The target is methylated-DNA--protein-cysteine methyltransferase from Alteromonadaceae.

Target sequence: MIYTGFVNSVQGPVKVEATDEGVTAIAFLSSDEAEQYNALGDEAYAHTHSCTNAITDEGCRQLKAYFDGQLQKFDLPLTPKGTVFQNQVWQALQQVKYGETASYLDIAKAIGNPKAVRAVGMANGRNPIAIVVPCHRIIGSNKTLTGYAGGLPRKQYLLNLEGAQGVLWS

Starting nanobody, numbered sequentially along the chain: QVQLVESGGALVQPGGSLRLSCAASGFSVSGQILRWYRQAPGKEREWVAGMSRSDGSTSYEDSVKGRFTISRDDARNTVYLQMNSLKPEDTAVYYCNVVSLYGYWGQGTQVTVSS

This is the structural model for those sequences.
Amino acid sequence: MIYTGFVNSVQGPVKVEATDEGVTAIAFLSSDEAEQYNALGDEAYAHTHSCTNAITDEGCRQLKAYFDGQLQKFDLPLTPKGTVFQNQVWQALQQVKYGETASYLDIAKAIGNPKAVRAVGMANGRNPIAIVVPCHRIIGSNKTLTGYAGGLPRKQYLLNLEGAQGVLWS
Amino acid sequence: QVQLVESGGALVQPGGSLRLSCAASGFSVSGQILRWYRQAPGKEREWVAGMSRSDGSTSYEDSVKGRFTISRDDARNTVYLQMNSLKPEDTAVYYCNVVSLYGYWGQGTQVTVSS
């Protein structure tokens, strides 16, 4: 059974999906979903669309603290679905600390496959658990932002929220 | 023009106290995420204290809890760090950080704790 919870942010509402075993997805709502969220307000949207469990509740609590600038390290059970390679990449992303960045090459080296930079980029972009698995912390070797599923303005915002330095915004 | 300017750094003896100030211009500190970081010689910058955007609740790195207090004065548009019971390991350049839609940093102020 898939459980859902929601938390608003200055970058738009975020949905948390989990089973009884762990978080399976975290993502910003689509434009259409966000319009409904804003039209109803936090409480009414949650009442209509949520089916929560203890994991979604804790995920939403930690995300709220994160967006408030009060949480630097997430502690949630994560059960993303993906290939062996994708999961290797997503595990390696979790080693990039709050407020730090890494290149795609750094991640390729960390998984023992330094020639797989493009494949790492693709796996990073397919990360189902945004923010908690920190795909936003992976930037180009020249310190510029490259793609992000939630859009580059959100990637820049998350890096600023984390106090990251040396990122070249263009 | 947006600017953060830290001041109040000094040489103090162990056990002493200091108050750091971070004056903001070009934007309001009210309703923003407010933080202090520090960087000791030869070490990476580390987070020290923060104040949340939503309700102004405060949080601290374990080694400074009970000794340091972050606060703000909206009328003066200033963030403070009150540092009590200072130890030699608190010696660092202290930086103010404010997060709005953008991340702003000050230039830093030197705190030295030495007998």

All structures and binding effects described here were predicted by computer, and none was measured in a laboratory.

## Step 1: Ser100Arg

Ser100Arg in the binder's CDR3 was predicted to weaken binding greatly. The serine had only grazed target Tyr157. With the long, positively charged arginine there, the model could not place the nanobody reliably, leaving the cause unclear.

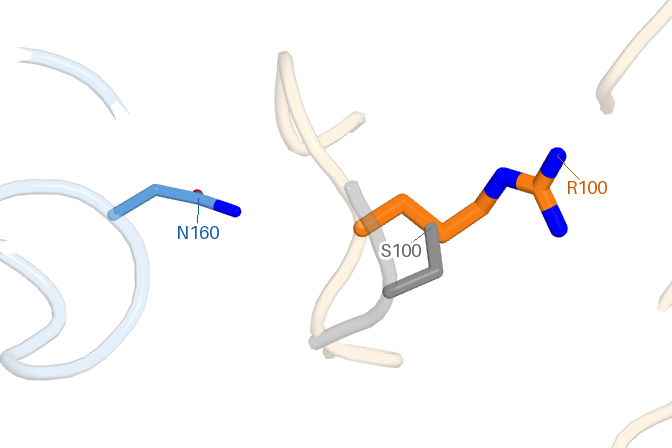
Ser100Arg near target Asn160, with the old side chain gray, the new one orange and the target's residues blue. Dashes in these pictures mark polar contacts in a single prediction; some don't hold up in repeat predictions, and the text doesn't count them.

## Step 2: Gly103Ala

Gly103Ala made the nanobody less likely to bind, by the model. This CDR3 glycine had lightly brushed target Asn160, and the variant had no dependable pose. The loop may need glycine's backbone freedom here.

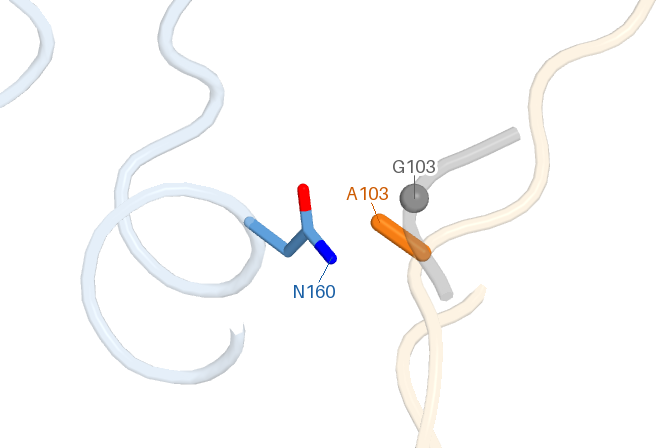
Gly103Ala beside target Asn160.

## Step 3: Ser52Arg + Ser59Asn

Ser52Arg + Ser59Asn was predicted to weaken binding sharply. In CDR2, Ser52 had rested against target Asp68 and Gln70, while Ser59 hydrogen-bonded to Gln70. Larger side chains may have crowded this patch, but the variant's placement was uncertain.

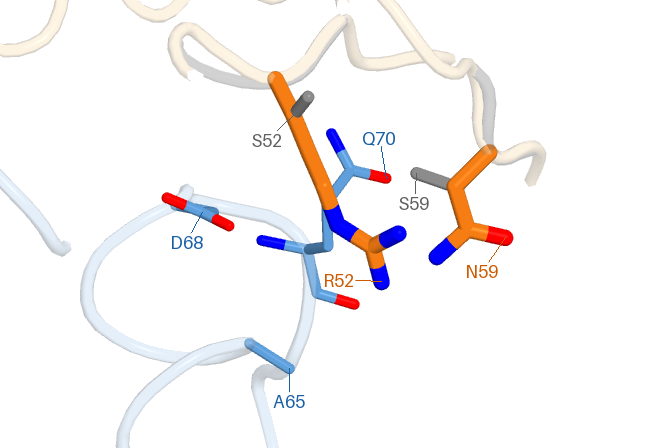
Ser52Arg + Ser59Asn, overlaid on the earlier design's pose, with target Ala65, Asp68 and Gln70.

## Step 4: Ile33Leu + Arg53Phe + Ser54Thr

With Ile33Leu + Arg53Phe + Ser54Thr, binding was predicted to weaken. Ile33 in CDR1 had lain against target Asp68 and Gly69. In CDR2, Arg53 had touched target Val10 and hydrogen-bonded to Tyr157, and Ser54 had hydrogen-bonded to Asp68. Phenylalanine cannot make arginine's bond, but no trustworthy pose emerged and the three effects could not be separated.

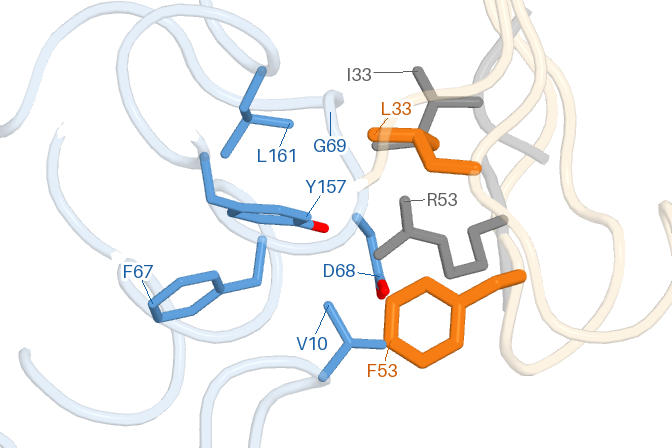
Ile33Leu and Arg53Phe with target Val10, Phe67, Asp68, Gly69, Tyr157 and Leu161.

## Step 5: Arg35Lys

Arg35Lys left predicted binding essentially unchanged. Lysine kept this CDR1 position's positive charge and its hydrogen bonds to target Tyr98 and the Leu161 backbone. Binder Tyr37 gained a hydrogen bond to the target's Glu162 backbone and contact with Gly163, while binder Ser52 lost contact with target Asp68. The starting design remained the current lead.

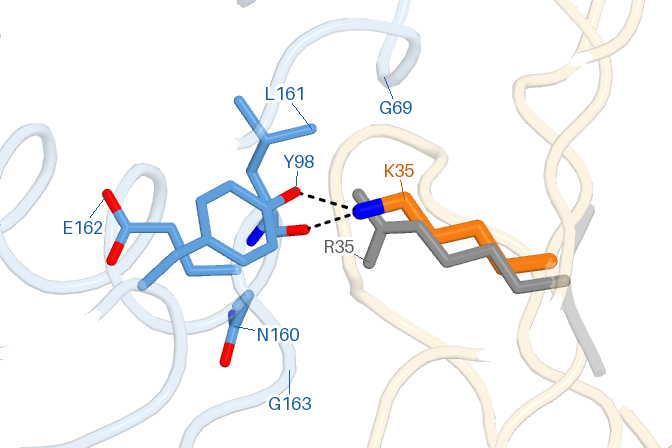
Arg35Lys with target Gly69, Tyr98, Asn160, Leu161, Glu162 and Gly163.

## Step 6: Ser52Phe + Ser100Gln

By the model, Ser52Phe + Ser100Gln was far less likely to bind. Its position on the target was unresolved. A bulky ring may fit poorly where Ser52 met target Asp68 and Gln70, though the change in CDR3 could also have contributed.

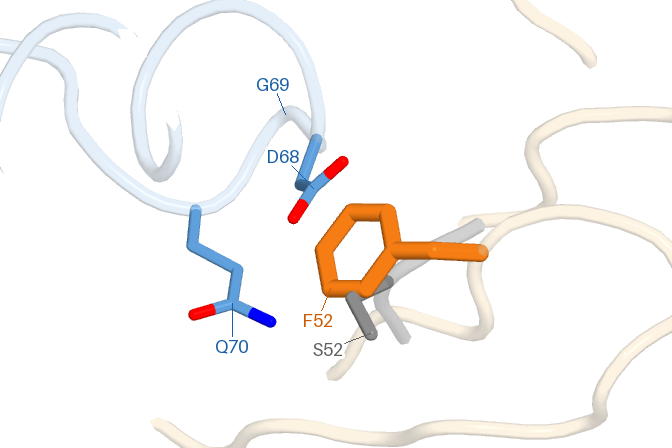
Ser52Phe with target Asp68, Gly69 and Gln70.

## Step 7: Arg35Val + Ser54Arg + Ser59Ala

Arg35Val + Ser54Arg + Ser59Ala was predicted to weaken binding severely. The original side chains had all made hydrogen bonds: Arg35 to target Tyr98 and Leu161, Ser54 to Asp68, and Ser59 to Gln70. Valine and alanine side chains cannot do this, which may explain why no reliable complex emerged.

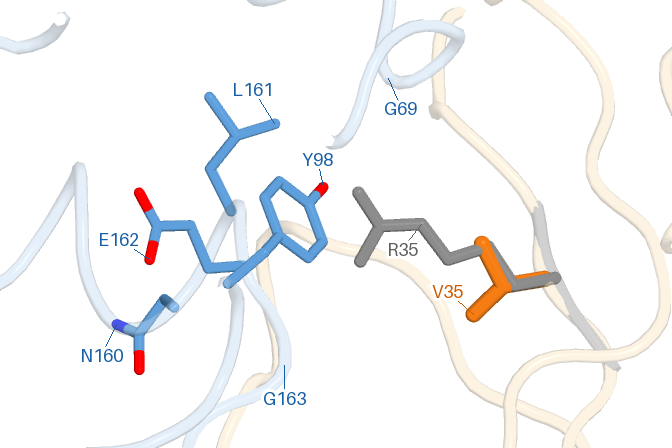
Arg35Val, superimposed on the earlier design's pose, with target Gly69, Tyr98, Asn160, Leu161, Glu162 and Gly163.

## Step 8: Tyr102Leu + Gly103Ser

Tyr102Leu + Gly103Ser lowered the modelled likelihood of binding. Both CDR3 residues had only skimmed target Asn160, and the variant could not be positioned with confidence. Losing the glycine may have mattered, as in step 2.

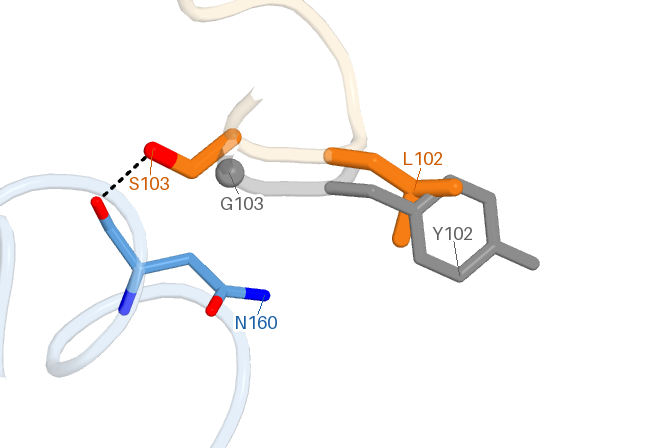
Tyr102Leu + Gly103Ser near target Asn160.

## Step 9: Ser52Gly + Leu101Asn

Ser52Gly + Leu101Asn was predicted to strengthen binding, and became the current lead. Gly52 touched target Asp68 and Gln70 more lightly than serine had, but new hydrogen bonds joined the binder's Arg53 backbone to the Asp68 backbone and its Ser57 backbone to Gln70. Removing the side chain may have let CDR2 settle closer. In CDR3, Asn101 stayed peripheral, brushing target Val10, Gln11 and Tyr157 where leucine had brushed Gln11, Tyr157 and Asn160. Neither substitution was tested alone.

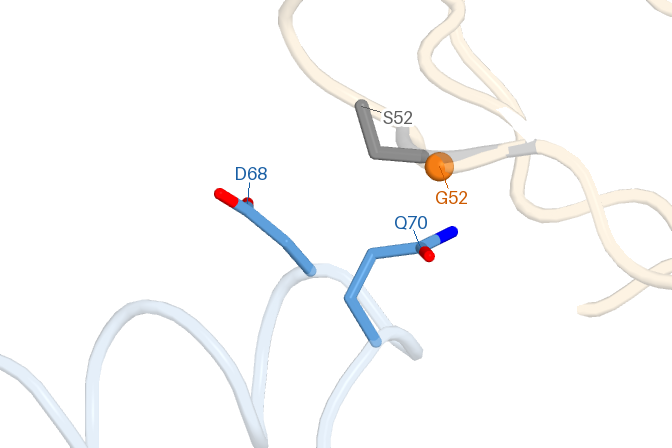
Ser52Gly with target Asp68 and Gln70.

## Step 10: Ser57Val + Val99Asp

Ser57Val + Val99Asp made binding much less likely, by the model. Ser57 had bonded to target Gln70 through its backbone, and Val99 in CDR3 had nestled against target Asn160 and Leu161. Burying a charge beside leucine is a plausible cost, although the pose was too uncertain to tell.

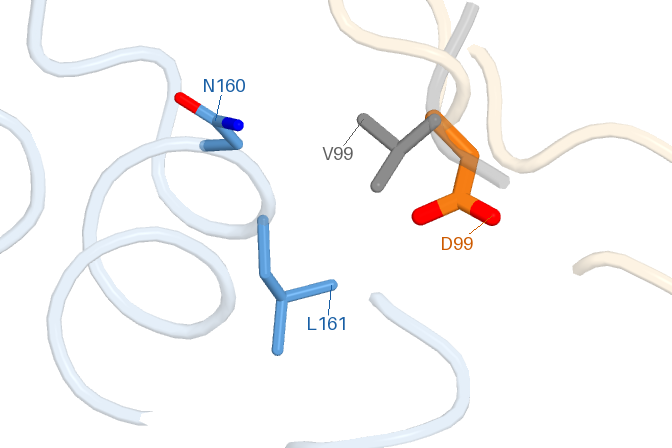
Val99Asp with target Asn160 and Leu161.

## Step 11: Ser100Arg

Ser100Arg, now made on the step 9 lead, was again predicted to weaken binding greatly. The model found no convincing placement, and the serine's faint contact with target Tyr157 did not account for so large a loss.

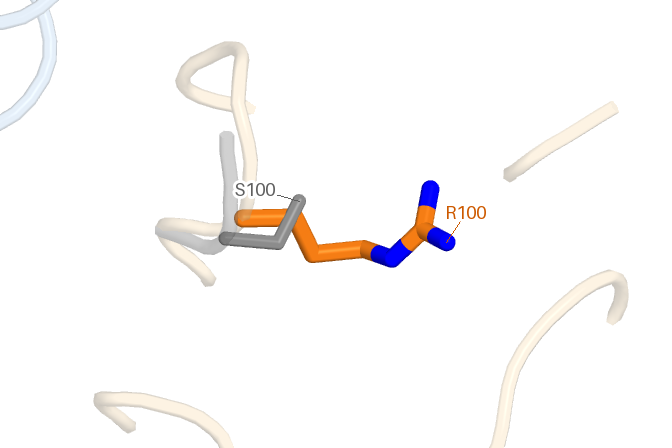
Ser100Arg, with no target residue close enough to be drawn.

## Step 12: Arg35Lys

This time, Arg35Lys was predicted to strengthen binding, and it was carried forward. Lysine again kept the bonds to target Tyr98 and Leu161. Binder Tyr37 engaged target Glu162 and Gly163 as in step 5, and binder Trp47 regained contact with target Gln72. The backbone bonds gained in step 9 disappeared, as did the contact between binder Val99 and target Asn160. The smaller side chain may have let the framework approach, with a net benefit that depended on the surrounding sequence.

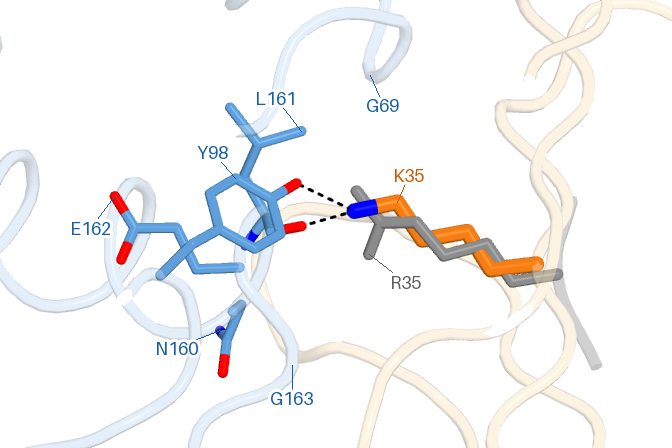
Arg35Lys with target Gly69, Tyr98, Asn160, Leu161, Glu162 and Gly163.

## Step 13: Ile33Val + Ser100Arg + Gly103Ala

For Ile33Val + Ser100Arg + Gly103Ala, the model predicted much weaker binding. The shorter Val33 kept contact with target Asp68 but lost Gly69. Arg100 grazed only target Tyr157, where serine had also grazed Asn160. Binder Ala103 and Val99 both gained contact with Asn160, evidently without making up the loss.

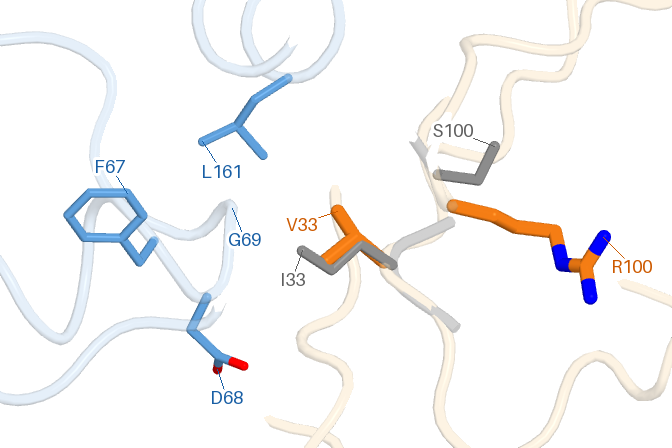
Ile33Val and Ser100Arg with target Phe67, Asp68, Gly69 and Leu161.

## Step 14: Ile33Val + Ser100Arg + Tyr102Arg

Ile33Val + Ser100Arg + Tyr102Arg was less likely to bind than the current lead, by the model. Val33 again lost target Gly69, while binder Val99 gained target Asn160. The arginines stayed at the margin, Arg100 near target Tyr157 and Arg102 near Asn160. The drop was smaller than in step 13, consistent with a benefit from keeping Gly103, from adding Arg102, or both.

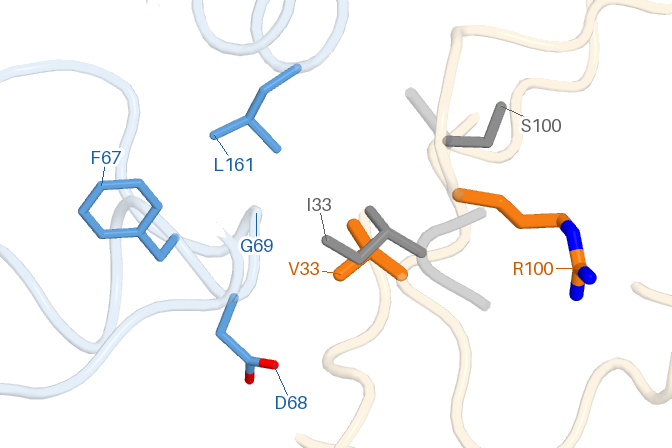
Ile33Val and Ser100Arg with target Phe67, Asp68, Gly69 and Leu161.

## Step 15: Arg53Ser + Ser100Arg + Tyr102Arg

Arg53Ser + Ser100Arg + Tyr102Arg was predicted to strengthen binding, and took over as the current lead. Ser53 gave up arginine's hydrogen bond to target Tyr157, but bonded to Asp68 through its side chain as well as its backbone. The CDR3 arginines remained peripheral. Binder Ile33 lost contact with target Gly69, and binder Trp105 lost its contact with target Gln165.

Step 14 had the same CDR3, so the difference lay in gaining Ser53, keeping Ile33, or both. A short hydroxyl side chain plausibly suits the carboxylate of target Asp68. The contacts did not explain why Arg100 was now tolerated.

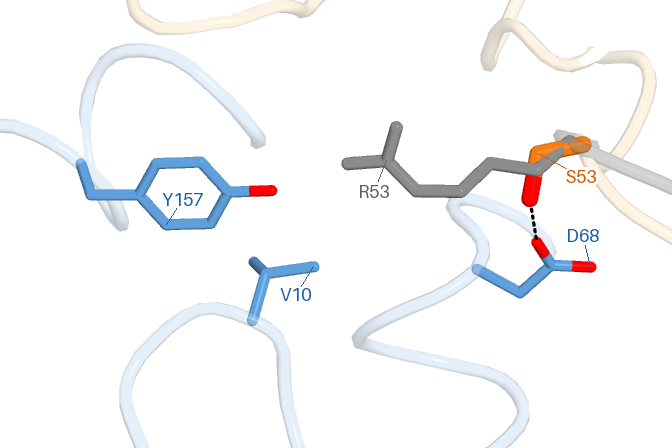
Arg53Ser with target Val10, Asp68 and Tyr157.

## Step 16: Val29Ile + Gly103Ala

Val29Ile + Gly103Ala was predicted to weaken binding. Position 29 in CDR1 had no steady contact with the target before or after. Ala103 pressed against target Asn160, but binder Val99 lost contact with target Tyr157, suggesting that the extra methyl group shifted CDR3.

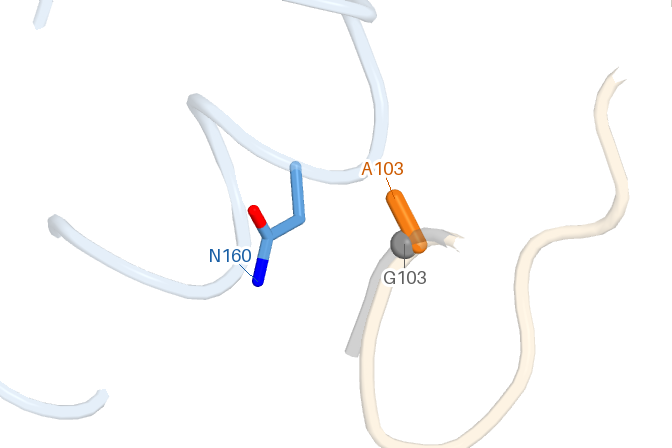
Gly103Ala beside target Asn160.

## Step 17: Ile33Val + Leu34Val

Ile33Val + Leu34Val left the nanobody far less likely to bind, by the model. Val33 still met target Asp68, and position 34 stayed off the interface. Binder Tyr37 lost contact with target Gly163, and binder Glu44 came near the similarly charged target Glu100. Shortening both CDR1 side chains may have altered how the nanobody sat.

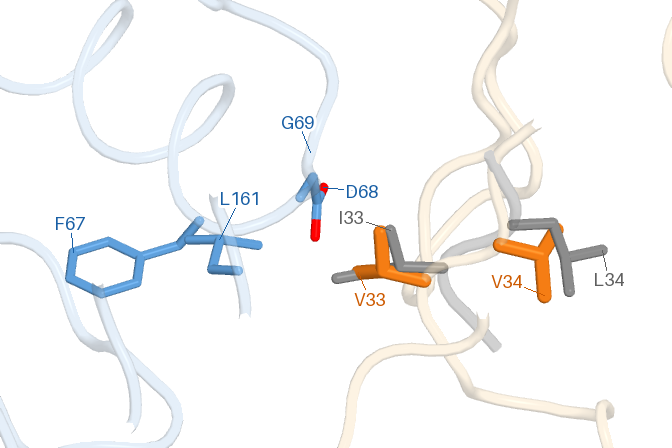
Ile33Val + Leu34Val with target Phe67, Asp68, Gly69 and Leu161.

## The final design

The step 15 design was the best overall, carrying Arg35Lys + Ser52Gly + Arg53Ser + Ser100Arg + Leu101Asn + Tyr102Arg. It was predicted to bind far better than the starting nanobody, with moderate confidence in the modelled interface.

Final sequence: QVQLVESGGALVQPGGSLRLSCAASGFSVSGQILKWYRQAPGKEREWVAGMGSSDGSTSYEDSVKGRFTISRDDARNTVYLQMNSLKPEDTAVYYCNVVRNRGYWGQGTQVTVSS

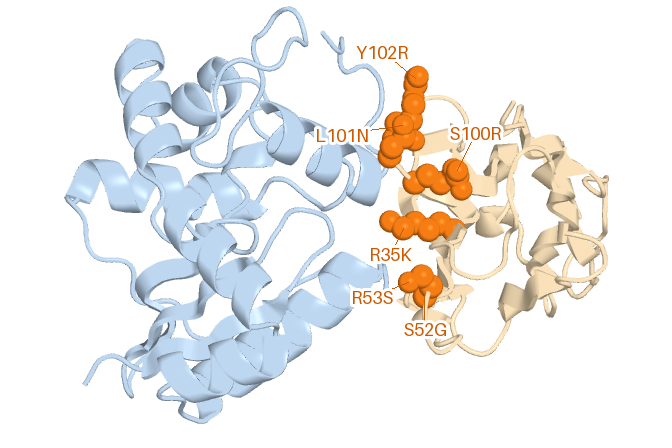
The final complex, with the target pale blue, the binder pale orange and side chains that differ from the start as orange spheres.

## What the target wants

Near target Asp68 and Gln70, the predictions favor a compact CDR2: glycine at 52, and serines at 53 and 59 to hydrogen-bond with Asp68 and Gln70 respectively. Binder Ile33 also rests against Asp68. Position 35 favors a long, positive hydrogen-bond donor, preferably lysine in this setting, reaching target Tyr98 and the Leu161 backbone. Position 99 appears to suit a nonpolar side chain against target Tyr157 and Leu161.

The unaltered framework carries the rest: binder Tyr37 meets target Glu162 and Gly163, Arg45 bonds to Gln165, and aromatic Trp47 and Trp105 lie against Gln72 and Gly163 respectively. Binder positions 100 to 102 make little contact, and Arg100 was favored only in the step 15 combination.

The predictions argue against replacing binder Gly103. They also disfavor bulk at 52, valine at 35, aspartate at 99 and replacing Ile33, although these were tried only alongside other substitutions. Acidic residues facing the target's acids deserve caution, and binder Asp55 near target Asp68 remains a possible, untested source of repulsion.